The surface we are covering is a mostly helical patch on a helix-turn-helix transcriptional regulator from a Chloroflexota bacterium, where a tryptophan and a proline lie among several arginines. Our binder is a 68-residue miniprotein. All the structures and binding effects here are predicted by computation, and none is measured.

Here is the target: MYSSPLTSPPSLREFRAHFQALASLTRLRILQHLAGVPQTTVQDLADALDVSQPRLSWHLRMLRRGHLVNSRRSGRAVYCSLNREAIHAYQRELSSLMAPRPKVRAPNERSEVYLR

And here is the starting binder: MTRREKMTEIAYKFLEKRRDKLKDEGEIDDGVIDAYNLLEKKLGKKFDYEEKIEAFDVIHDVLEEVLK

Computed backbone of the complex, before any changes:
Amino acid sequence: MYSSPLTSPPSLREFRAHFQALASLTRLRILQHLAGVPQTTVQDLADALDVSQPRLSWHLRMLRRGHLVNSRRSGRAVYCSLNREAIHAYQRELSSLMAPRPKVRAPNERSEVYLR
Amino acid sequence: MTRREKMTEIAYKFLEKRRDKLKDEGEIDDGVIDAYNLLEKKLGKKFDYEEKIEAFDVIHDVLEEVLK
């Protein structure tokens, strides 16, 4: 299973989902755990964090909507991993979202893309 | 009525009644899990992976509407 990179800058709606997913101590603990391994099963993650599987599934759903984790099913197991490429893209594009708008710059500046 | 529409109706009635108990992160998480368990009970089955994803999608949409 491969993570999917972002092919265009996130919309404001996608930024909202990204930050909604980050706004939880439980989800931050999940991300911290996933940062330390290439992948894990949902069952192992639930055991490691002492979170019930339905509650973990809810949190993973929020993280997937925010492009913070990838999931794939293989047999009876569901594997999840950090979506590192998307996370780095969101960090980069957040800075662009808040960059000053050029008034005298050449037309190759892209600061207006995120406001449309 | 589709399954999704039925789940939406069940989740909405449940969460709307609990609006005043959905204030902090822990209360919201508990409400979501209680709604999920109610959906399984009302539909008479344990959800598989795809059904679980759909159920939480519905619950999240309902939660946003209730907490508007």

The binder meets this patch with its second and third helices. In each round we make substitutions in the best design so far, which we call the template.

## Round 1: D29E and K52T

Asp29, on the binder's second helix, hydrogen-bonds to target Trp58 and rests against His59. Lys52, on the third helix, grazes target Ser57. Relative to the template, these substitutions greatly strengthen the predicted association, and we keep both.

Glu29 gives up the bond to Trp58, but it pairs with target Arg55 and hydrogen-bonds to His59, while Thr52 still only grazes Ser57. The longer acid's reach is a plausible explanation, although we cannot separate it from the removal of a lysine near a positive surface.

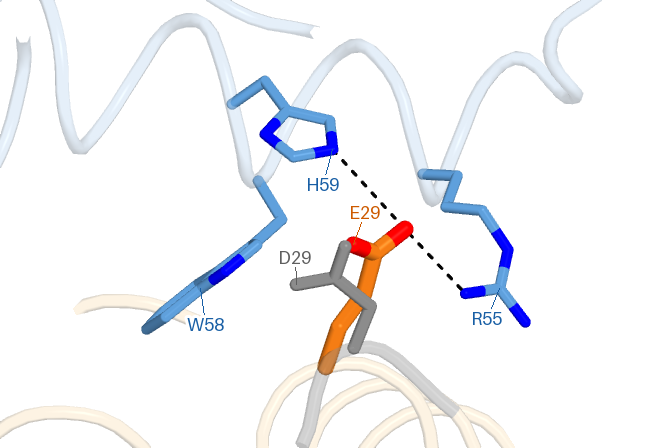
D29E beside target Arg55, Trp58 and His59, with the old side chain gray, the new one orange and target residues blue. Here and below, any dashes link polar atoms that lie close in one sampled model; the text goes by what most predictions agree on, which may be fewer bonds.

## Round 2: T52M and H60A

Binder Thr52 hardly reaches the target, while His60, also on the third helix, lies against target Trp58, Arg61 and Arg65 and hydrogen-bonds to the last. We model the pair, and it appears to enhance binding. This becomes the template.

Met52 settles against target Pro54 and Ser57, and Ala60 touches only Trp58. The methionine may fill unused space, and the alanine may let the helix sit more comfortably on the tryptophan.

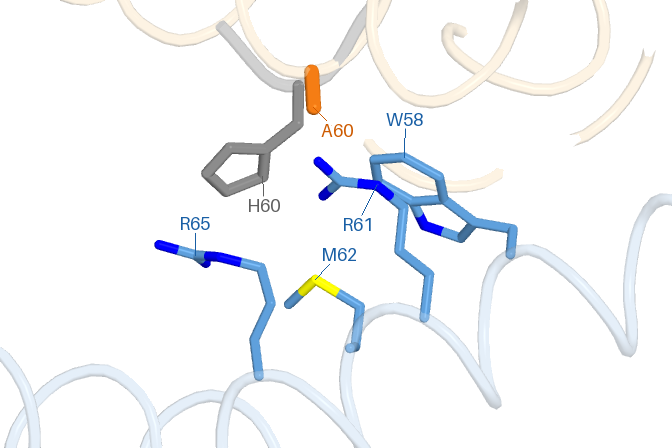
H60A with target Trp58, Arg61, Met62 and Arg65.

## Round 3: E29Q and V32M

Binder Glu29 engages target Arg55 and His59, and Val32, a turn along, leans on target Trp58. When we assess this variant, its predicted binding is much weaker than the template's, so we drop it.

The binder adopts a different pose, with Gln29 on target Val78 and Met32 on Pro54. Losing the charge pair while enlarging a tryptophan contact may make the original fit unfavorable.

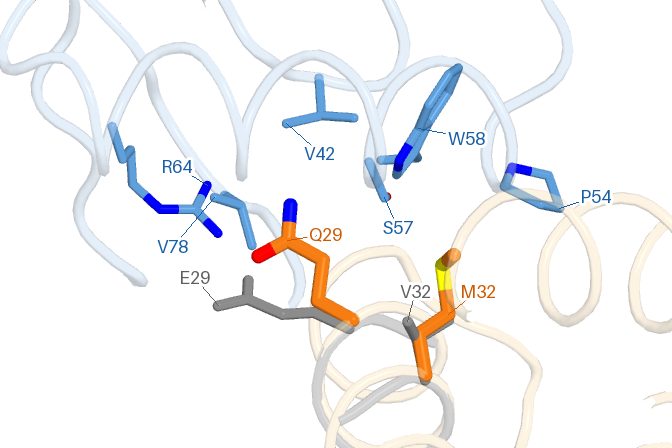
E29Q and V32M, with the designs superposed, near target Pro54, Trp58 and Val78.

## Round 4: E29R and F56N

Again we replace the binder's partner for target Arg55, along with Phe56, which covers target Pro54 and Trp58 from the third helix. Our model suggests that this severely hinders recognition, and the template stays.

No reliable pose emerges. An arginine would probably be repelled by Arg55, and asparagine is a poor cover for nonpolar rings.

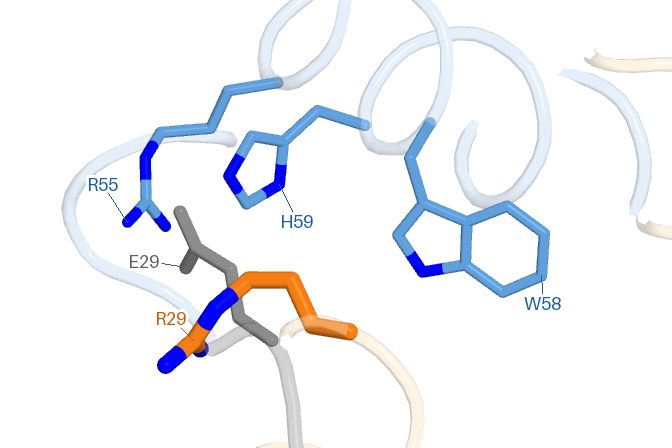
E29R beside target Arg55, Trp58 and His59.

## Round 5: E50S, F56Q and D57E

On the binder's third helix, Glu50 brushes target Arg73, Phe56 sits on Pro54 and Trp58, and Asp57 forms a salt bridge with Arg61. Compared with the template, the computed association is far weaker, and we keep none of these.

The model cannot place the binder with confidence. A polar amide at position 56 is the common thread with the previous round, making it a suspect, though it never comes alone.

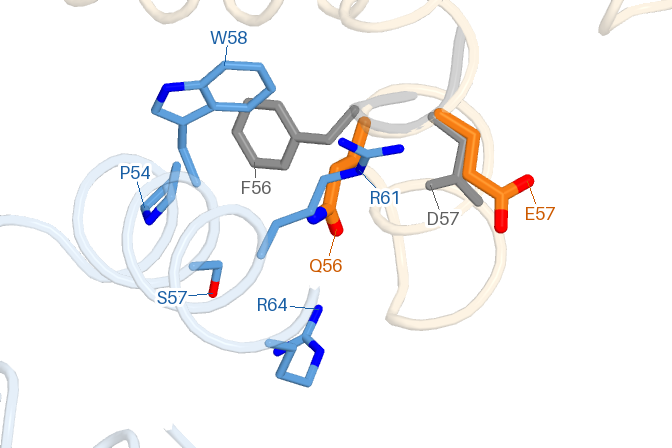
F56Q and D57E, with the designs superposed, near target Pro54, Trp58 and Arg61.

## Round 6: Y49F and D57G

Binder Tyr49 lies against target Arg73 and Val78, both in strands, and Asp57 pairs with Arg61. Modeled together, the substitutions appear to impair binding badly, so we discard them.

Phe49 retains only Val78, and Gly57 scarcely reaches Arg61. The missing salt bridge is a likely cost, and glycine may also loosen the helix.

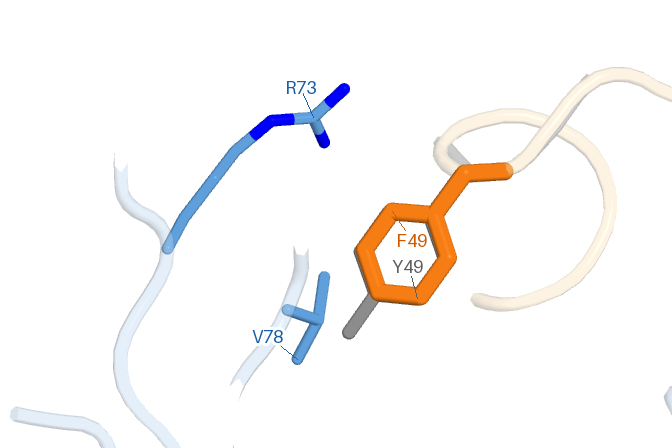
Y49F with target Arg73 and Val78.

## Round 7: V32F and A60M

Binder Val32 and Ala60 touch target Trp58 from different helices. This variant's computed binding is far below the template's, and we leave it behind.

Both new residues still touch Trp58, Met60 adds target Arg61, and the second helix picks up contacts. But binder Met52 loses Pro54 and Ser57. The extra bulk may pry part of the third helix away.

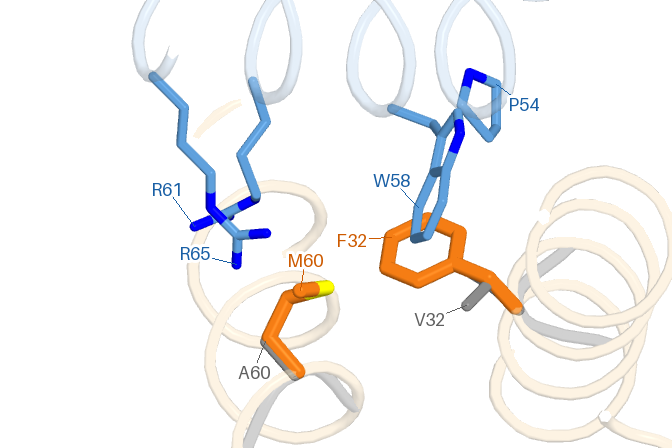
A60M and V32F, with the designs superposed, around target Pro54, Trp58, Arg61 and Arg65.

## Round 8: E29P and E50K

Binder Glu29 holds target Arg55 and His59, while Glu50 sits just within reach of Arg73. The model suggests that recognition suffers greatly, so the template is unchanged.

We get no dependable pose. Proline may distort the second helix, and lysine would bring positive charge toward an arginine.

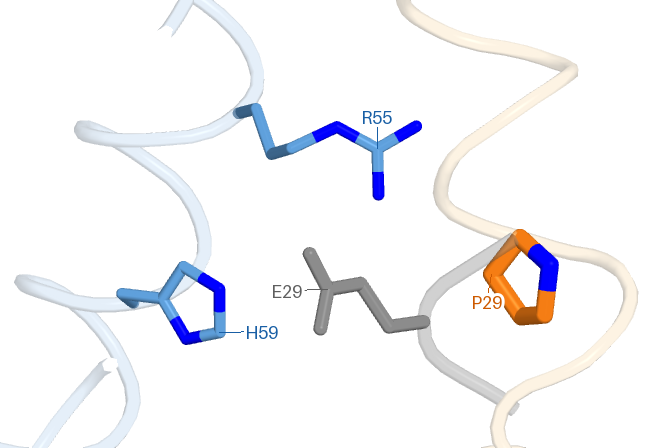
E29P, with the designs superposed, beside target Arg55 and His59.

## Round 9: E29D, Y49H and A60L

Here we alter the binder's contacts with target Arg55 and His59 (Glu29), Arg73 and Val78 (Tyr49), and Trp58 (Ala60). Relative to the template, the predicted association weakens sharply, and we reject the set.

Asp29 returns to Trp58, keeps His59 and pairs with target Arg27, which binder Glu25 loses. His49 hydrogen-bonds to Arg73 but leaves Val78, and Leu60 trades Trp58 for Arg65. New polar contacts apparently fail to repay what is lost, but we cannot single out a substitution.

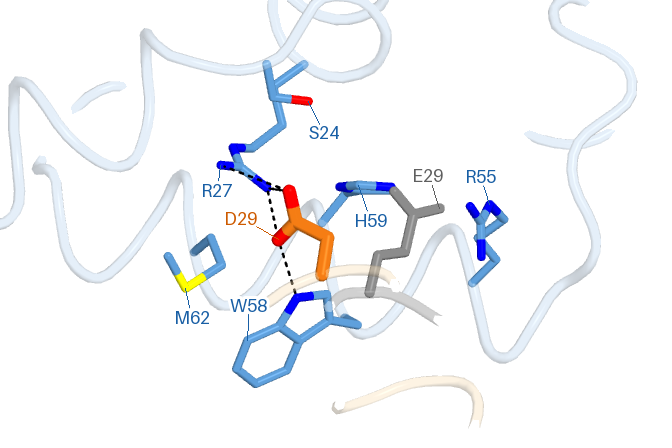
E29D among target Arg27, Arg55, Trp58 and His59.

## Round 10: D30E and I53V

Asp30, on the binder's second helix, forms a salt bridge with target Arg55, and Ile53, on the third, skims target Arg64. We model both substitutions, and they appear to leave binding essentially unaffected. We stay with the template.

Glu30 preserves the bridge, and Val53 has no lasting contact. Either acid seems to serve at position 30, and the isoleucine probably contributes little.

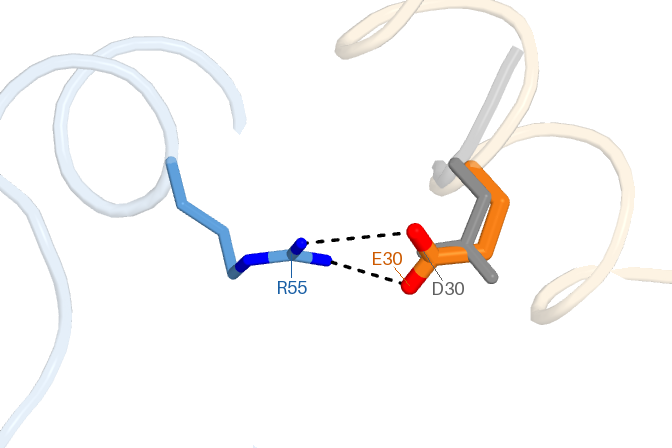
D30E beside target Arg55.

## Round 11: E25L and A60L

Glu25, on the binder's second helix, pairs with target Arg27, and Ala60 rests on Trp58. The binding we predict for this variant is much weaker than the template's, so it goes no further.

The pose becomes uncertain. Leucine cannot make the salt bridge, and we again have bulk at position 60, so either could be responsible.

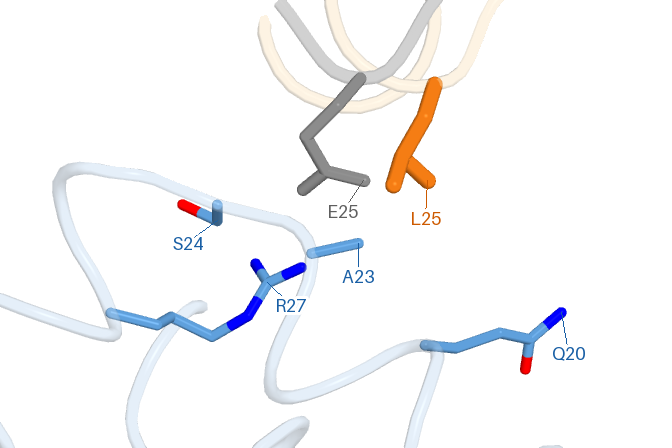
E25L near target Gln20, Ala23, Ser24 and Arg27.

## Round 12: D30M and I53H

We return to binder Asp30, paired with target Arg55, and Ile53, at the edge of target Arg64. Our model suggests that these substitutions strongly hinder recognition, and we drop them.

The binder finds no convincing placement. Set beside round 10, this suggests that the charge at position 30 matters, although the histidine may also fit poorly.

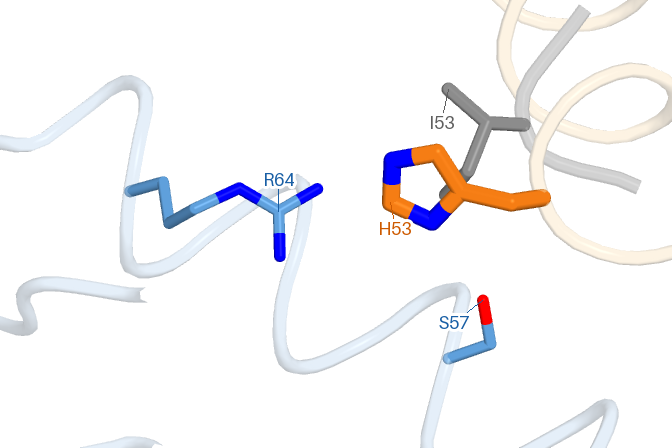
I53H with target Ser57 and Arg64.

## Round 13: M52Q and D57T

Binder Met52 lies against target Pro54 and Ser57, and Asp57 bridges to Arg61. Against the template, this pair weakens the predicted association, so we do not carry it forward.

Gln52 hydrogen-bonds to Ser57 but leaves Pro54, and Thr57 only brushes Arg61. One new hydrogen bond seems a poor exchange for nonpolar packing and a charge pair.

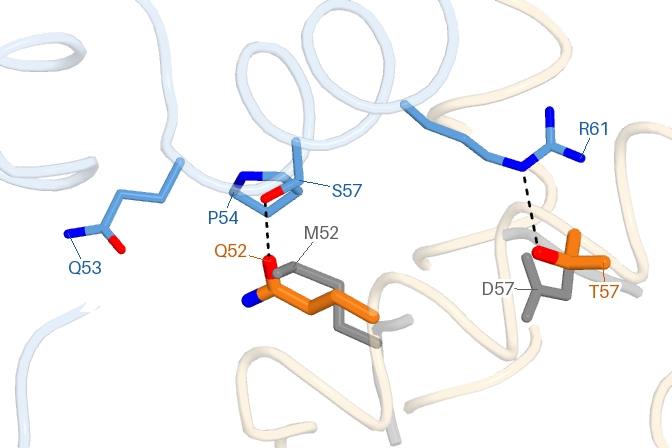
M52Q and D57T with target Gln53, Pro54, Ser57 and Arg61.

## Round 14: E29T, F56L and D57E

Binder Glu29 engages target Arg55 and His59, Phe56 covers Pro54 and Trp58, and Asp57 pairs with Arg61. The modeled combination appears to enhance binding, and it becomes our template.

Thr29 gives up the salt bridge and nestles against Arg55 and Trp58. Leu56 contacts target Ser57 and Trp58, and Glu57 both pairs with Arg61 and lies along it. Binder Ile33, Met52 and Leu63 gain target Pro54, Gln53 and Trp58, respectively. A closer overall fit may explain the gain, with the credit shared. Notice that position 29 can do without a charge, and that D57E, also present in round 5, fares very differently in this company.

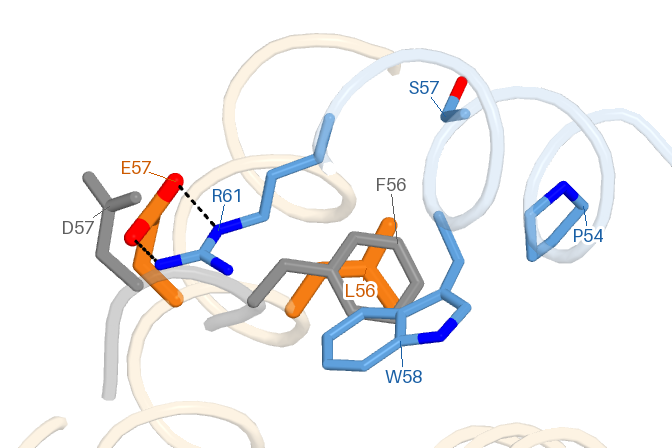
F56L and D57E with target Pro54, Ser57, Trp58 and Arg61.

## Round 15: T29D and E64D

Binder Thr29 sits against target Arg55 and Trp58, while Glu64, on the third helix, has no stable contact. This variant's predicted binding is weaker than the template's, which we retain.

Asp64 stays disengaged. Asp29 hydrogen-bonds to Trp58, touches His59 and, as in round 9, pairs with target Arg27 while binder Glu25 loses it. Binder Glu57 also packs less against Arg61. The aspartate may simply be competing for an arginine that already has a partner.

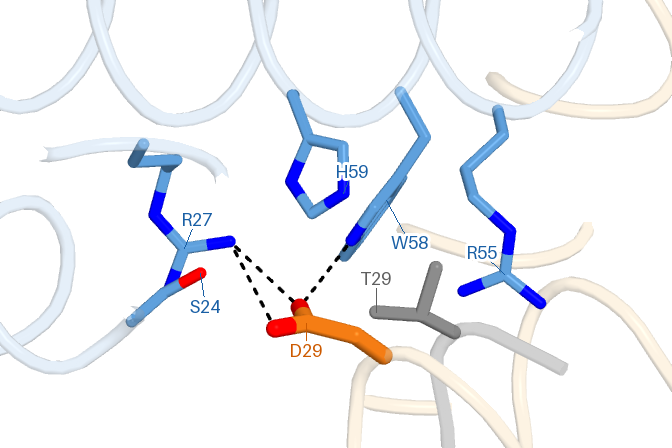
T29D among target Arg27, Arg55, Trp58 and His59.

## Round 16: E25I, I33M and E64D

Binder Glu25 pairs with target Arg27, Ile33 on the same helix touches target Pro54 and Arg55, and Glu64 has no regular partner. Our model suggests that recognition is greatly hindered, and we keep the template.

Met33 adds Trp58, but Ile25 makes no lasting contact, Asp64 remains free, and binder Glu57 lets go of Arg61. Losing the salt bridges probably outweighs the added packing.

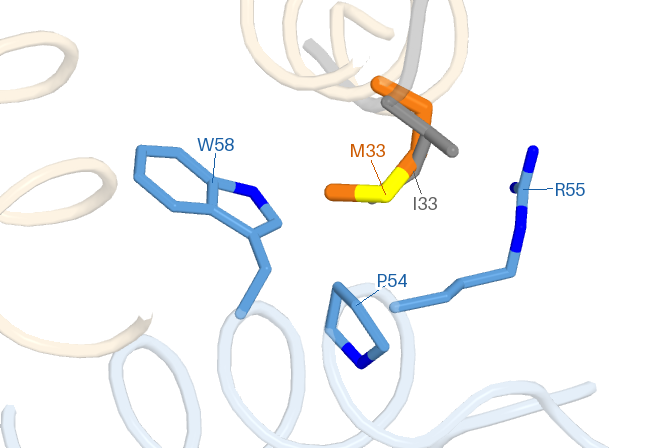
I33M with target Pro54, Arg55 and Trp58.

## What the target wants

The best design comes from round 14. It differs from the start by D29T, K52M, F56L, D57E and H60A, and is predicted to bind far better, with a confidently modeled interface.

Here is its sequence: MTRREKMTEIAYKFLEKRRDKLKDEGEITDGVIDAYNLLEKKLGKKFDYEEMIEALEVIADVLEEVLK

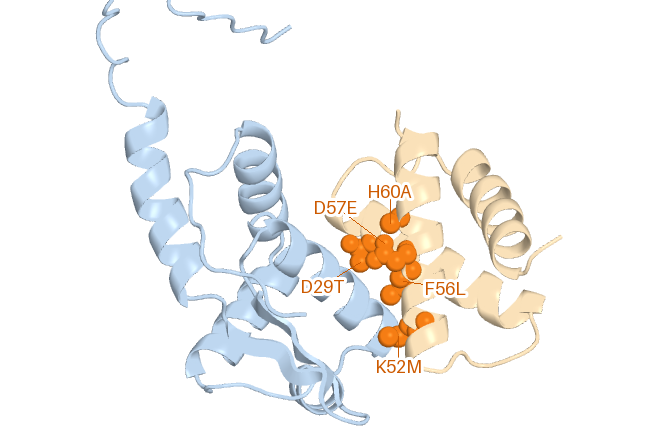
The final complex, with the target pale blue, the binder pale orange and side chains that differ from the start as orange spheres.

The predictions favor a snug, largely nonpolar center. Binder Thr29, Val32, Leu56, Ala60 and Leu63 surround target Trp58, while Ile33, Tyr36 and Met52 cover Pro54, and Tyr49 rests on Val78. Around that center they favor acids, with binder positions 25, 30, 50 and 57 facing target Arg27, Arg55, Arg73 and Arg61, respectively.

They disfavor removing those acids, adding positive charge, enlarging positions 32 and 60, putting a polar amide at 52 or 56, or placing proline or glycine in the contact helices. Position 29 accommodates threonine or glutamate, whereas aspartate tends to draw target Arg27 away from binder Glu25. Because the substitutions always come in groups, each preference is an inference, and the broadest is for close packing on the target's tryptophan and proline, with an acid for each neighboring arginine.